# Side-chain changes in a minibinder against a Venturia Bet v I/Major latex protein domain-containing protein

Target sequence: MTTKSTVKTALPKDLSPETLIAALHNHELYFKLSDPDVISTVLKSGDPSKIGEACVYTVTSKAHTADYQVTSQADGLDTKAAVKSPVGTLNITTKWRVADGTLKEDIEIEANFVMRKMAKGPTEKNAEETHRKFLVEVAKA

Starting binder, 71 residues: DPEEIRRAFGFLEYFDSEKQLKNEKAVRKRLLAEARRENPNMSPEDEEQFHKDFDAVFRALRIYVKIIRAQ

Predicted structure:
């Protein structure tokens, strides 16, 4: 069973879509901006410089360690993470696309009903915050 | 072992766990109503499973909060 969300952020008119896409292709930046408590990221497989190639990272934060699959796309980024626990697995899939002056993130949360509903709000809030952080970072460039 | 508890339940930090625990009855009622809206044909067995899942998650929240506060 899945819960679906879409988070859209309007891009400033003077922000280059190509520069934002390049920032999204920086996987370490993605981890840093999406989780301020990140301690380490370790590439386990894949070539991060190749479009369309799935890369697997082990990401350790203060709260947990999880494997992330991250794939750079021509116009964005795809991510997949699984958080395993004694109360169930929380699977989160995201698809980021830059088009039409907009950064769009489609989010799917797969878990039992209670977990996915409790995770929906925090996930959307974190996505909104991460979008803002990317815009700030790209503006510095 | 606190480290094992963090590894197993650390993701619960993102759920604003203390607020959820203070409002357990209200949260259960709201989520059950949402479950019934998503599945209008919710059977007694489906409702029982919902409560089992809810109880498991909130038991984990209580354990996590207890261990973290002890730190």
């Amino acid at each position: 069973m899945t819960t679906k969300s879409t988070v859209k952020t309007a891009l400033p008119k003077d922000l280059s879509p190509e520069t934002l896409i390049a920032a999204l292709h920086n996987h370490e930046l993605y981890f840093k901006l999406s989780d301020p408590d990140v301690i380490s990221t370790v590439l386990k497989s894949g070539d991060p410089s190749k479009i369309g190639e799935a890369c697997v990272y082990t990401v350790t934060s203060k709260a947990h360690t999880a494997d992330y699959q991250v794939t750079s796309q021509a116009d964005g980024l795809d991510t997949k993470a699984a958080v395993k626990s004694p109360v169930g697995t929380l699977n989160i899939t995201t698809k980021w696309r830059v088009a039409d002056g907009t950064l769009k993130e489609d989010i799917e949360i797969e878990a039992n009903f209670v977990m996915r509903k409790m995770a929906k709000g925090p996930t959307e809030k974190n996505a909104e915050e991460t979008h803002r952080k990317f815009l700030v970072e790209v503006a510095k460039a | 072992d606190p480290e094992e508890i963090r590894r197993a339940f650390g993701f619960l930090e993102y759920f604003d766990s203390e607020k959820q625990l203070k409002n357990e009855k209200a949260v259960r009622k709201r989520l059950l109503a949402e479950a019934r809206r998503e599945n209008p044909n919710m059977s007694p067995e489906d409702e029982e499973q919902f409560h089992k899942d809810f109880d498991a998650v909130f038991r984990a929240l209580r354990i996590y909060v207890k261990i973290i506060r002890a730190q």

The binder's first helix lies against target Ala63, His64 and the stretch from Val83 to Pro86. Its second and third helices meet a target helix bearing hydrophobic Phe113, Val114 and Met118 alongside basic Arg116 and Lys117.

All structures are computed, and every binding outcome is a prediction from a modeled interface, not a measurement. Each step changes the best binder so far, called the reference. Residues are the binder's unless assigned to the target.

## Valine in place of Gly10, tyrosine in place of Ala35, aspartate in place of Val57

If the binder takes on these changes, its engagement is expected to be severely impaired. No reliable complex emerges. Val57 sits against target Val114 and Met118, where burying a carboxylate is plausibly costly, though either enlarged side chain could also interfere.

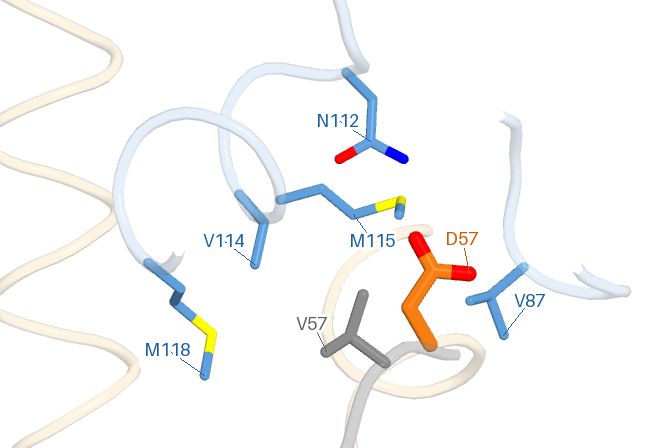
Aspartate in place of Val57, overlaid on the earlier pose near target Val114 and Met118, with the old side chain gray, the new orange and target residues blue. Throughout, dashed lines are the polar contacts of just the one model drawn; the text goes by what most predictions agree on, which may be fewer bonds.

## Phenylalanine in place of Tyr14, leucine in place of Val57

This binder is predicted to stick better than the reference, and replaces it. Without its hydroxyl, residue 14 leaves target Asp35, its hydrogen-bond partner, and Ala63 and His64 for Pro122 and Thr123. Leu57, in the third helix, keeps target Met118 but loses Val114. Better nonpolar fit at either position could explain the gain.

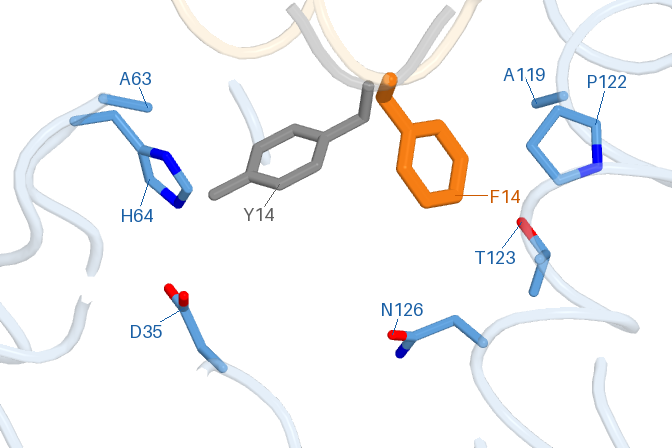
Phenylalanine in place of Tyr14, with target Asp35, Ala63, His64, Pro122 and Thr123.

## Threonine in place of Glu34, leucine in place of Asp53

With these changes, predicted affinity falls sharply, and the binder finds no dependable pose. In the reference, Glu34 meets target Phe113 and Lys117, and Asp53 meets target Asn112 and Val114. Removing two acids near a basic helix may be responsible.

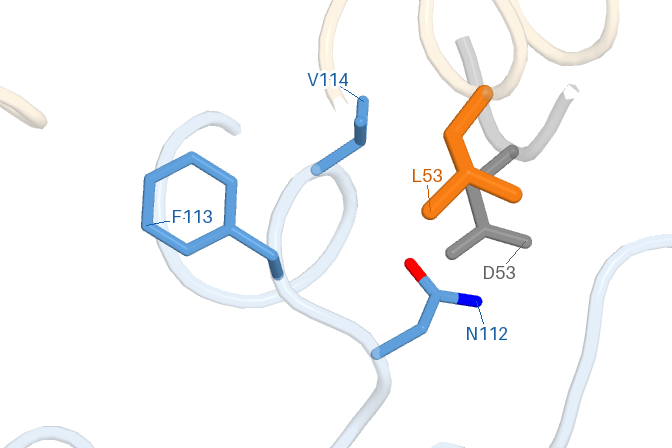
Leucine in place of Asp53, with target Asn112, Phe113 and Val114.

## Leucine in place of Phe14, glycine in place of Glu38

This binder is expected to engage about as tightly as the reference, which stays. Leu14 keeps target Pro122 and trades Thr123 for Ala119. Gly38 forfeits the salt bridges to target Arg116 and Lys117, suggesting that they are dispensable or offset by new packing, including Leu57 against target Met115.

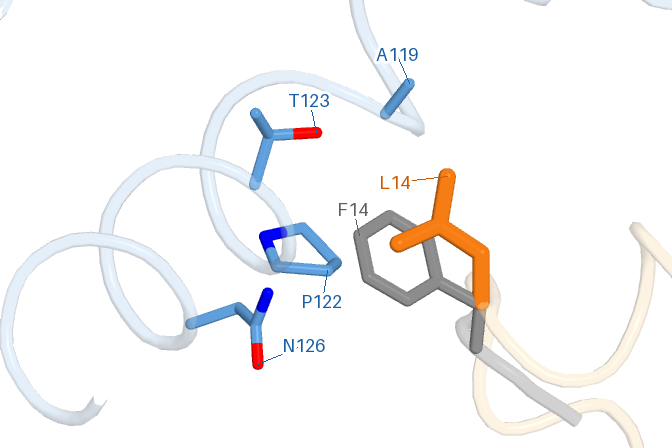
Leucine in place of Phe14, with target Ala119, Pro122 and Thr123.

## Lysine in place of Arg7, leucine in place of Gln20

The variant is predicted to bind about as well as the reference and is set aside. Residue 7 still only grazes target Ala63 and His64. Leu20 rests on target Met118 as glutamine does, so greater hydrophobicity here brings no evident benefit.

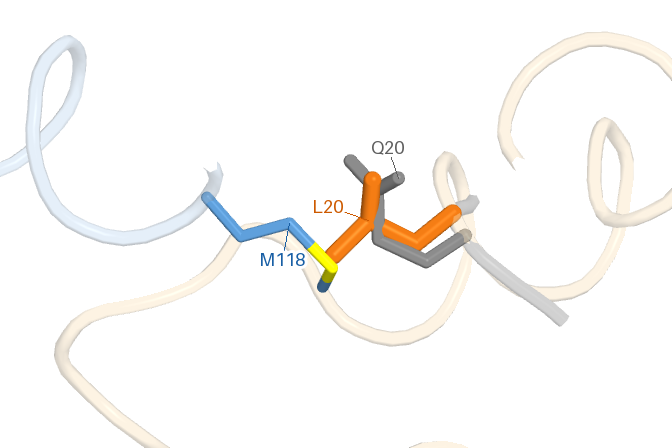
Leucine in place of Gln20, beside target Met118.

## Tyrosine in place of Phe14, glycine in place of Ala60

These changes do essentially nothing to predicted binding and are not kept. Tyr14 merely brushes target Pro122, and residue 60 remains marginal at target Val87. Tolerance of the restored tyrosine hints that Leu57 supplies much of the earlier gain.

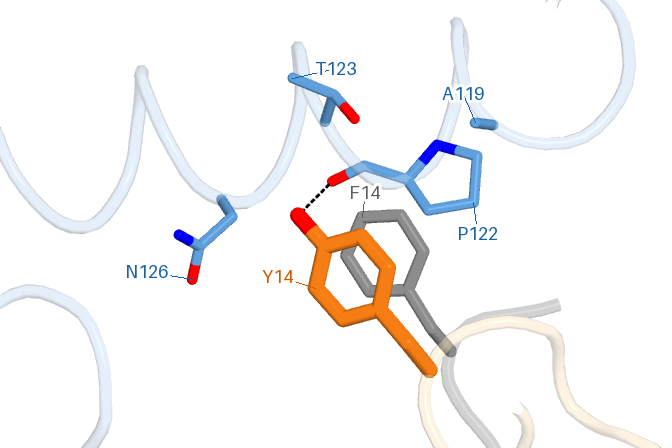
Tyrosine in place of Phe14, near target Pro122 and Thr123.

## Arginine in place of Phe15, phenylalanine in place of Ala60

If the binder takes on this pair, engagement is expected to be impaired. Phe15 covers target Met118 and Ala119, whereas Arg15 finds no stable partner. Phe60 adds packing on target Pro86 and Val87, but Phe9, Phe11 and Phe14 each lose a contact. Putting charge on a nonpolar patch is a plausible cause.

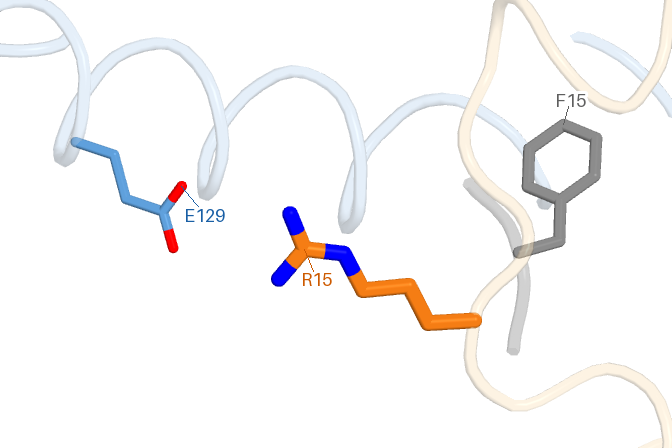
Arginine in place of Phe15, with the old binder overlaid on the new pose and target Glu129 shown.

## Lysine in place of Ala8, valine in place of Leu57

This binder is predicted to stick less well than the reference. Lys8 gains packing on target Pro86, but the shorter Val57 contacts target Val114 instead of Met118, which Leu31 also loses. Poorer coverage of that methionine may explain the decline.

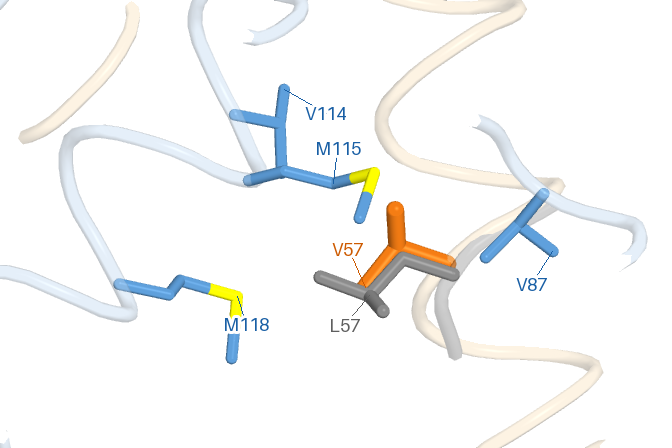
Valine in place of Leu57, with target Val114 and Met118.

## Tyrosine in place of Phe14, tyrosine in place of Glu34

With both tyrosines introduced, predicted affinity falls. Tyr14 moves to target Val83, Leu90 and Ile92. Tyr34 loses target Lys117 and scarcely reaches Phe113, while Glu38 loses its bridge to target Arg116. Since Tyr14 is tolerated in an earlier step, position 34 is the likelier cause.

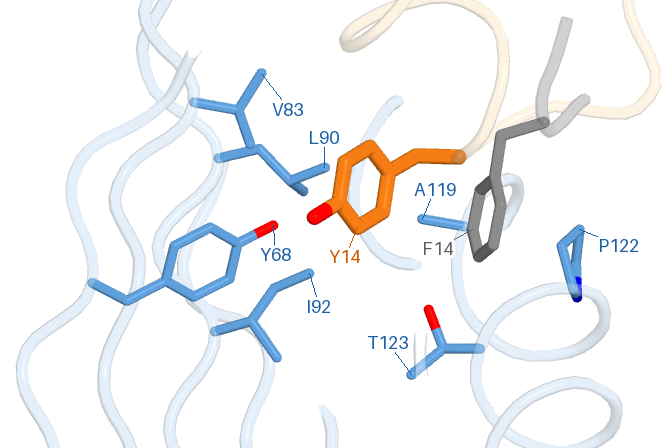
Tyrosine in place of Phe14, with target Val83, Leu90, Ile92 and Pro122.

## Glutamate in place of Phe14, aspartate in place of Glu34, tyrosine in place of Leu57

This binder is expected to engage less tightly than the reference. Glu14 makes no lasting contact, and Asp34, though still acidic, seems too short for target Lys117. Tyr57 spans target Val114, Met115 and Met118, but first-helix contacts rearrange, and the broader packing apparently cannot compensate.

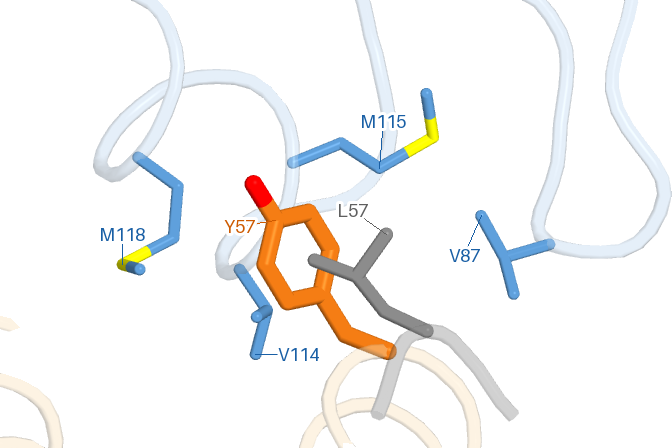
Tyrosine in place of Leu57, with target Val114, Met115 and Met118.

## Leucine in place of Phe14, valine in place of Leu57

The variant is predicted to bind less avidly than the reference. Leu14 retains target Pro122, while Val57 meets target Val87 and Val114. Again, residues 57 and 31 both lose target Met118. Leu14 is tolerated earlier, so suspicion falls on valine.

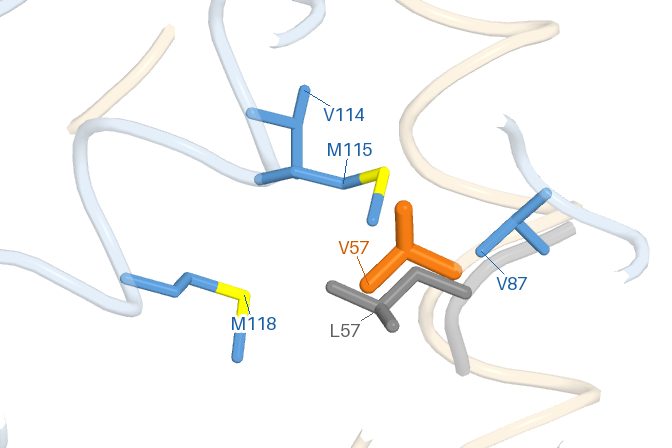
Valine in place of Leu57, with target Val87, Val114 and Met118.

## Glutamine in place of Arg6, arginine in place of Glu34

These changes greatly reduce predicted binding, leaving no trustworthy pose. Arg6 is peripheral, just skimming target Lys62 and Ala63. Charge reversal at position 34, beside target Lys117, suggests repulsion as the more probable cause.

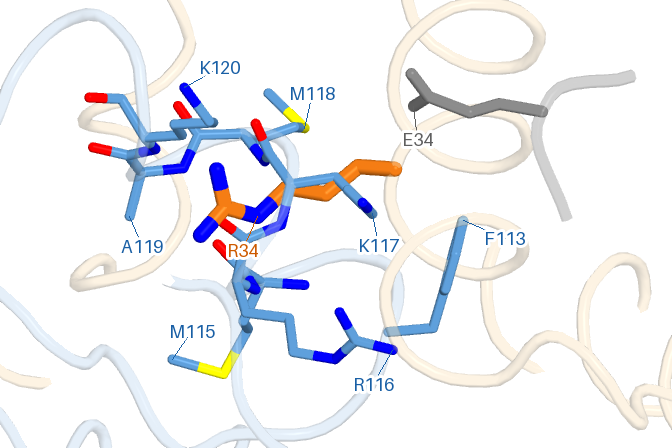
Arginine in place of Glu34, overlaid on the earlier pose near target Phe113, Arg116 and Lys117.

## Asparagine in place of Arg7, methionine in place of Phe58

If the binder takes on these changes, engagement is expected to weaken. Asn7 gains packing on target His64 and Thr65 and a hydrogen bond to the latter's backbone. Met58, however, largely gives up the ring's contact with target Met118, and Phe15 loses target Ala119. The lost nonpolar packing may outweigh the new bond.

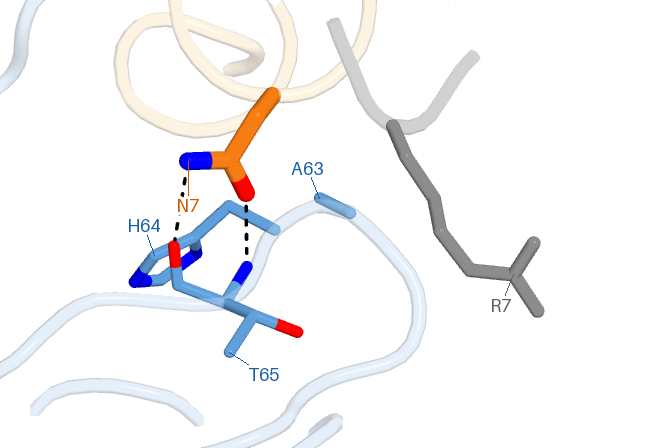
Asparagine in place of Arg7, with target Ala63, His64 and Thr65.

## Arginine in place of Phe50, arginine in place of Ala60

This binder is predicted to stick far worse than the reference, with no credible complex. Phe50 covers target Phe113 and Val114, while Ala60 lies near target Val87. Arginine probably suits neither nonpolar setting, and it adds positive charge facing a basic helix.

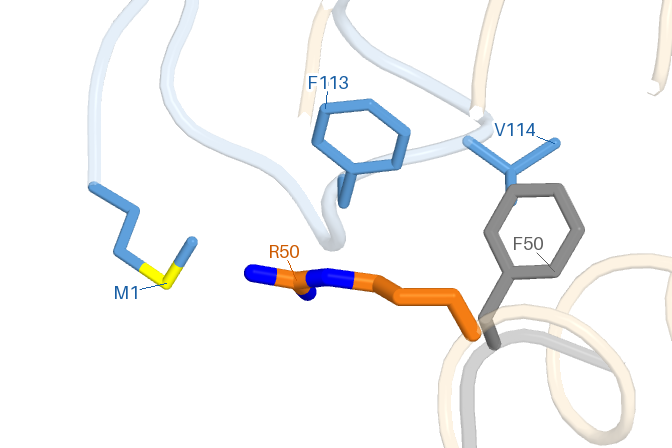
Arginine in place of Phe50, with target Met1, Phe113 and Val114.

## Isoleucine in place of Phe14, alanine in place of Leu31

With these changes, predicted affinity falls steeply. Ile14 still meets target Pro122, but Ala31 loses target Met118 and only grazes Phe113. Phe9 also leaves target Pro86. Truncating Leu31 may open a gap in the interface, although isoleucine could contribute.

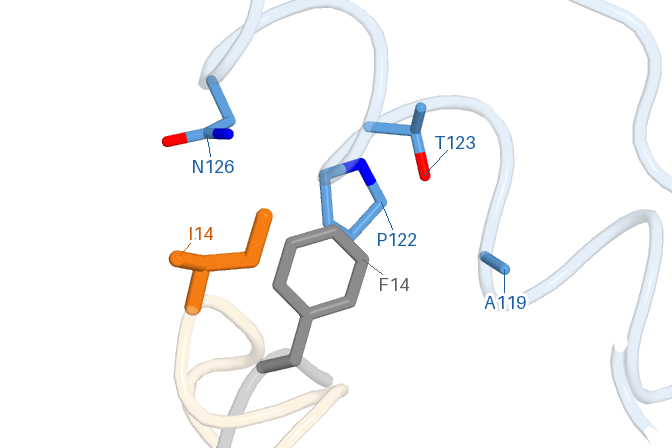
Isoleucine in place of Phe14, with target Ala119, Pro122 and Thr123.

## Glutamine in place of Ala8, tyrosine in place of Phe9, tryptophan in place of Phe15

This binder is expected to engage more tightly than the reference, and all three changes are kept. Gln8 now packs against target Pro86, a contact Tyr9 preserves. Trp15 retains target Met118 and Ala119 and extends to Leu90 and Pro122, while Phe14 leaves target Pro122 and Thr123 for Ala63. The larger indole plausibly fills this hydrophobic patch better, but its contribution is not isolated.

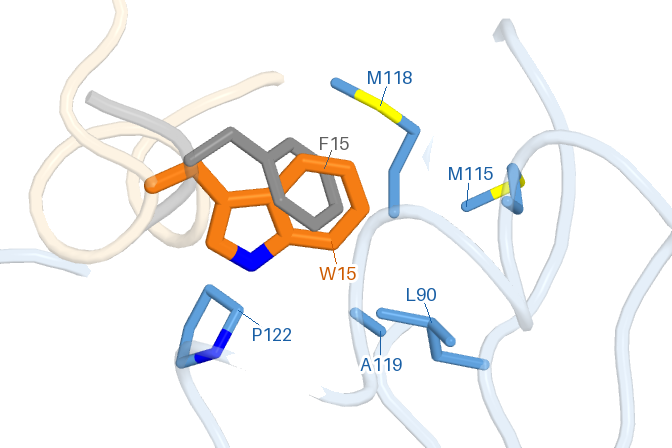
Tryptophan in place of Phe15, with target Leu90, Met118, Ala119 and Pro122.

## The final binder

The best design carries Gln8, Tyr9, Phe14, Trp15 and Leu57. It has a confidently modeled interface and is predicted to bind far better than the starting binder.

Final sequence: DPEEIRRQYGFLEFWDSEKQLKNEKAVRKRLLAEARRENPNMSPEDEEQFHKDFDALFRALRIYVKIIRAQ

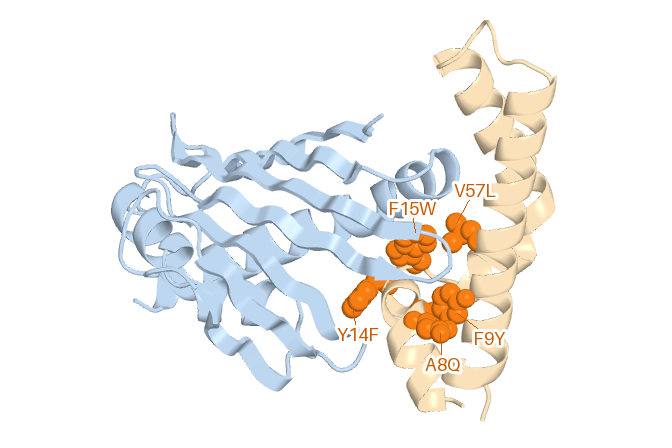
The final complex, with the target pale blue, the binder pale orange and side chains differing from the start as orange spheres.

## What the predictions favor

The predictions favor bulky nonpolar side chains around target Met118: tryptophan at binder position 15, leucine at 31 and 57, and phenylalanine at 58. Phe50 and Phe54 cover target Val114, with Phe50 also on Phe113. Phe11 meets target Val83, Ser85, Leu90 and Met115, while Gln8 and Tyr9 rest on target Pro86.

At the edge, retaining Glu34 near target Lys117 and Asp53 near target Asn112 appears prudent, whereas Glu38 seems less essential. Position 14 accepts phenylalanine, tyrosine or leucine. Because changes always come in groups, these preferences are inferences, but they argue against charge at 15, 50 or 57, smaller side chains at 31, 57 or 58, and positive charge facing target Arg116 and Lys117.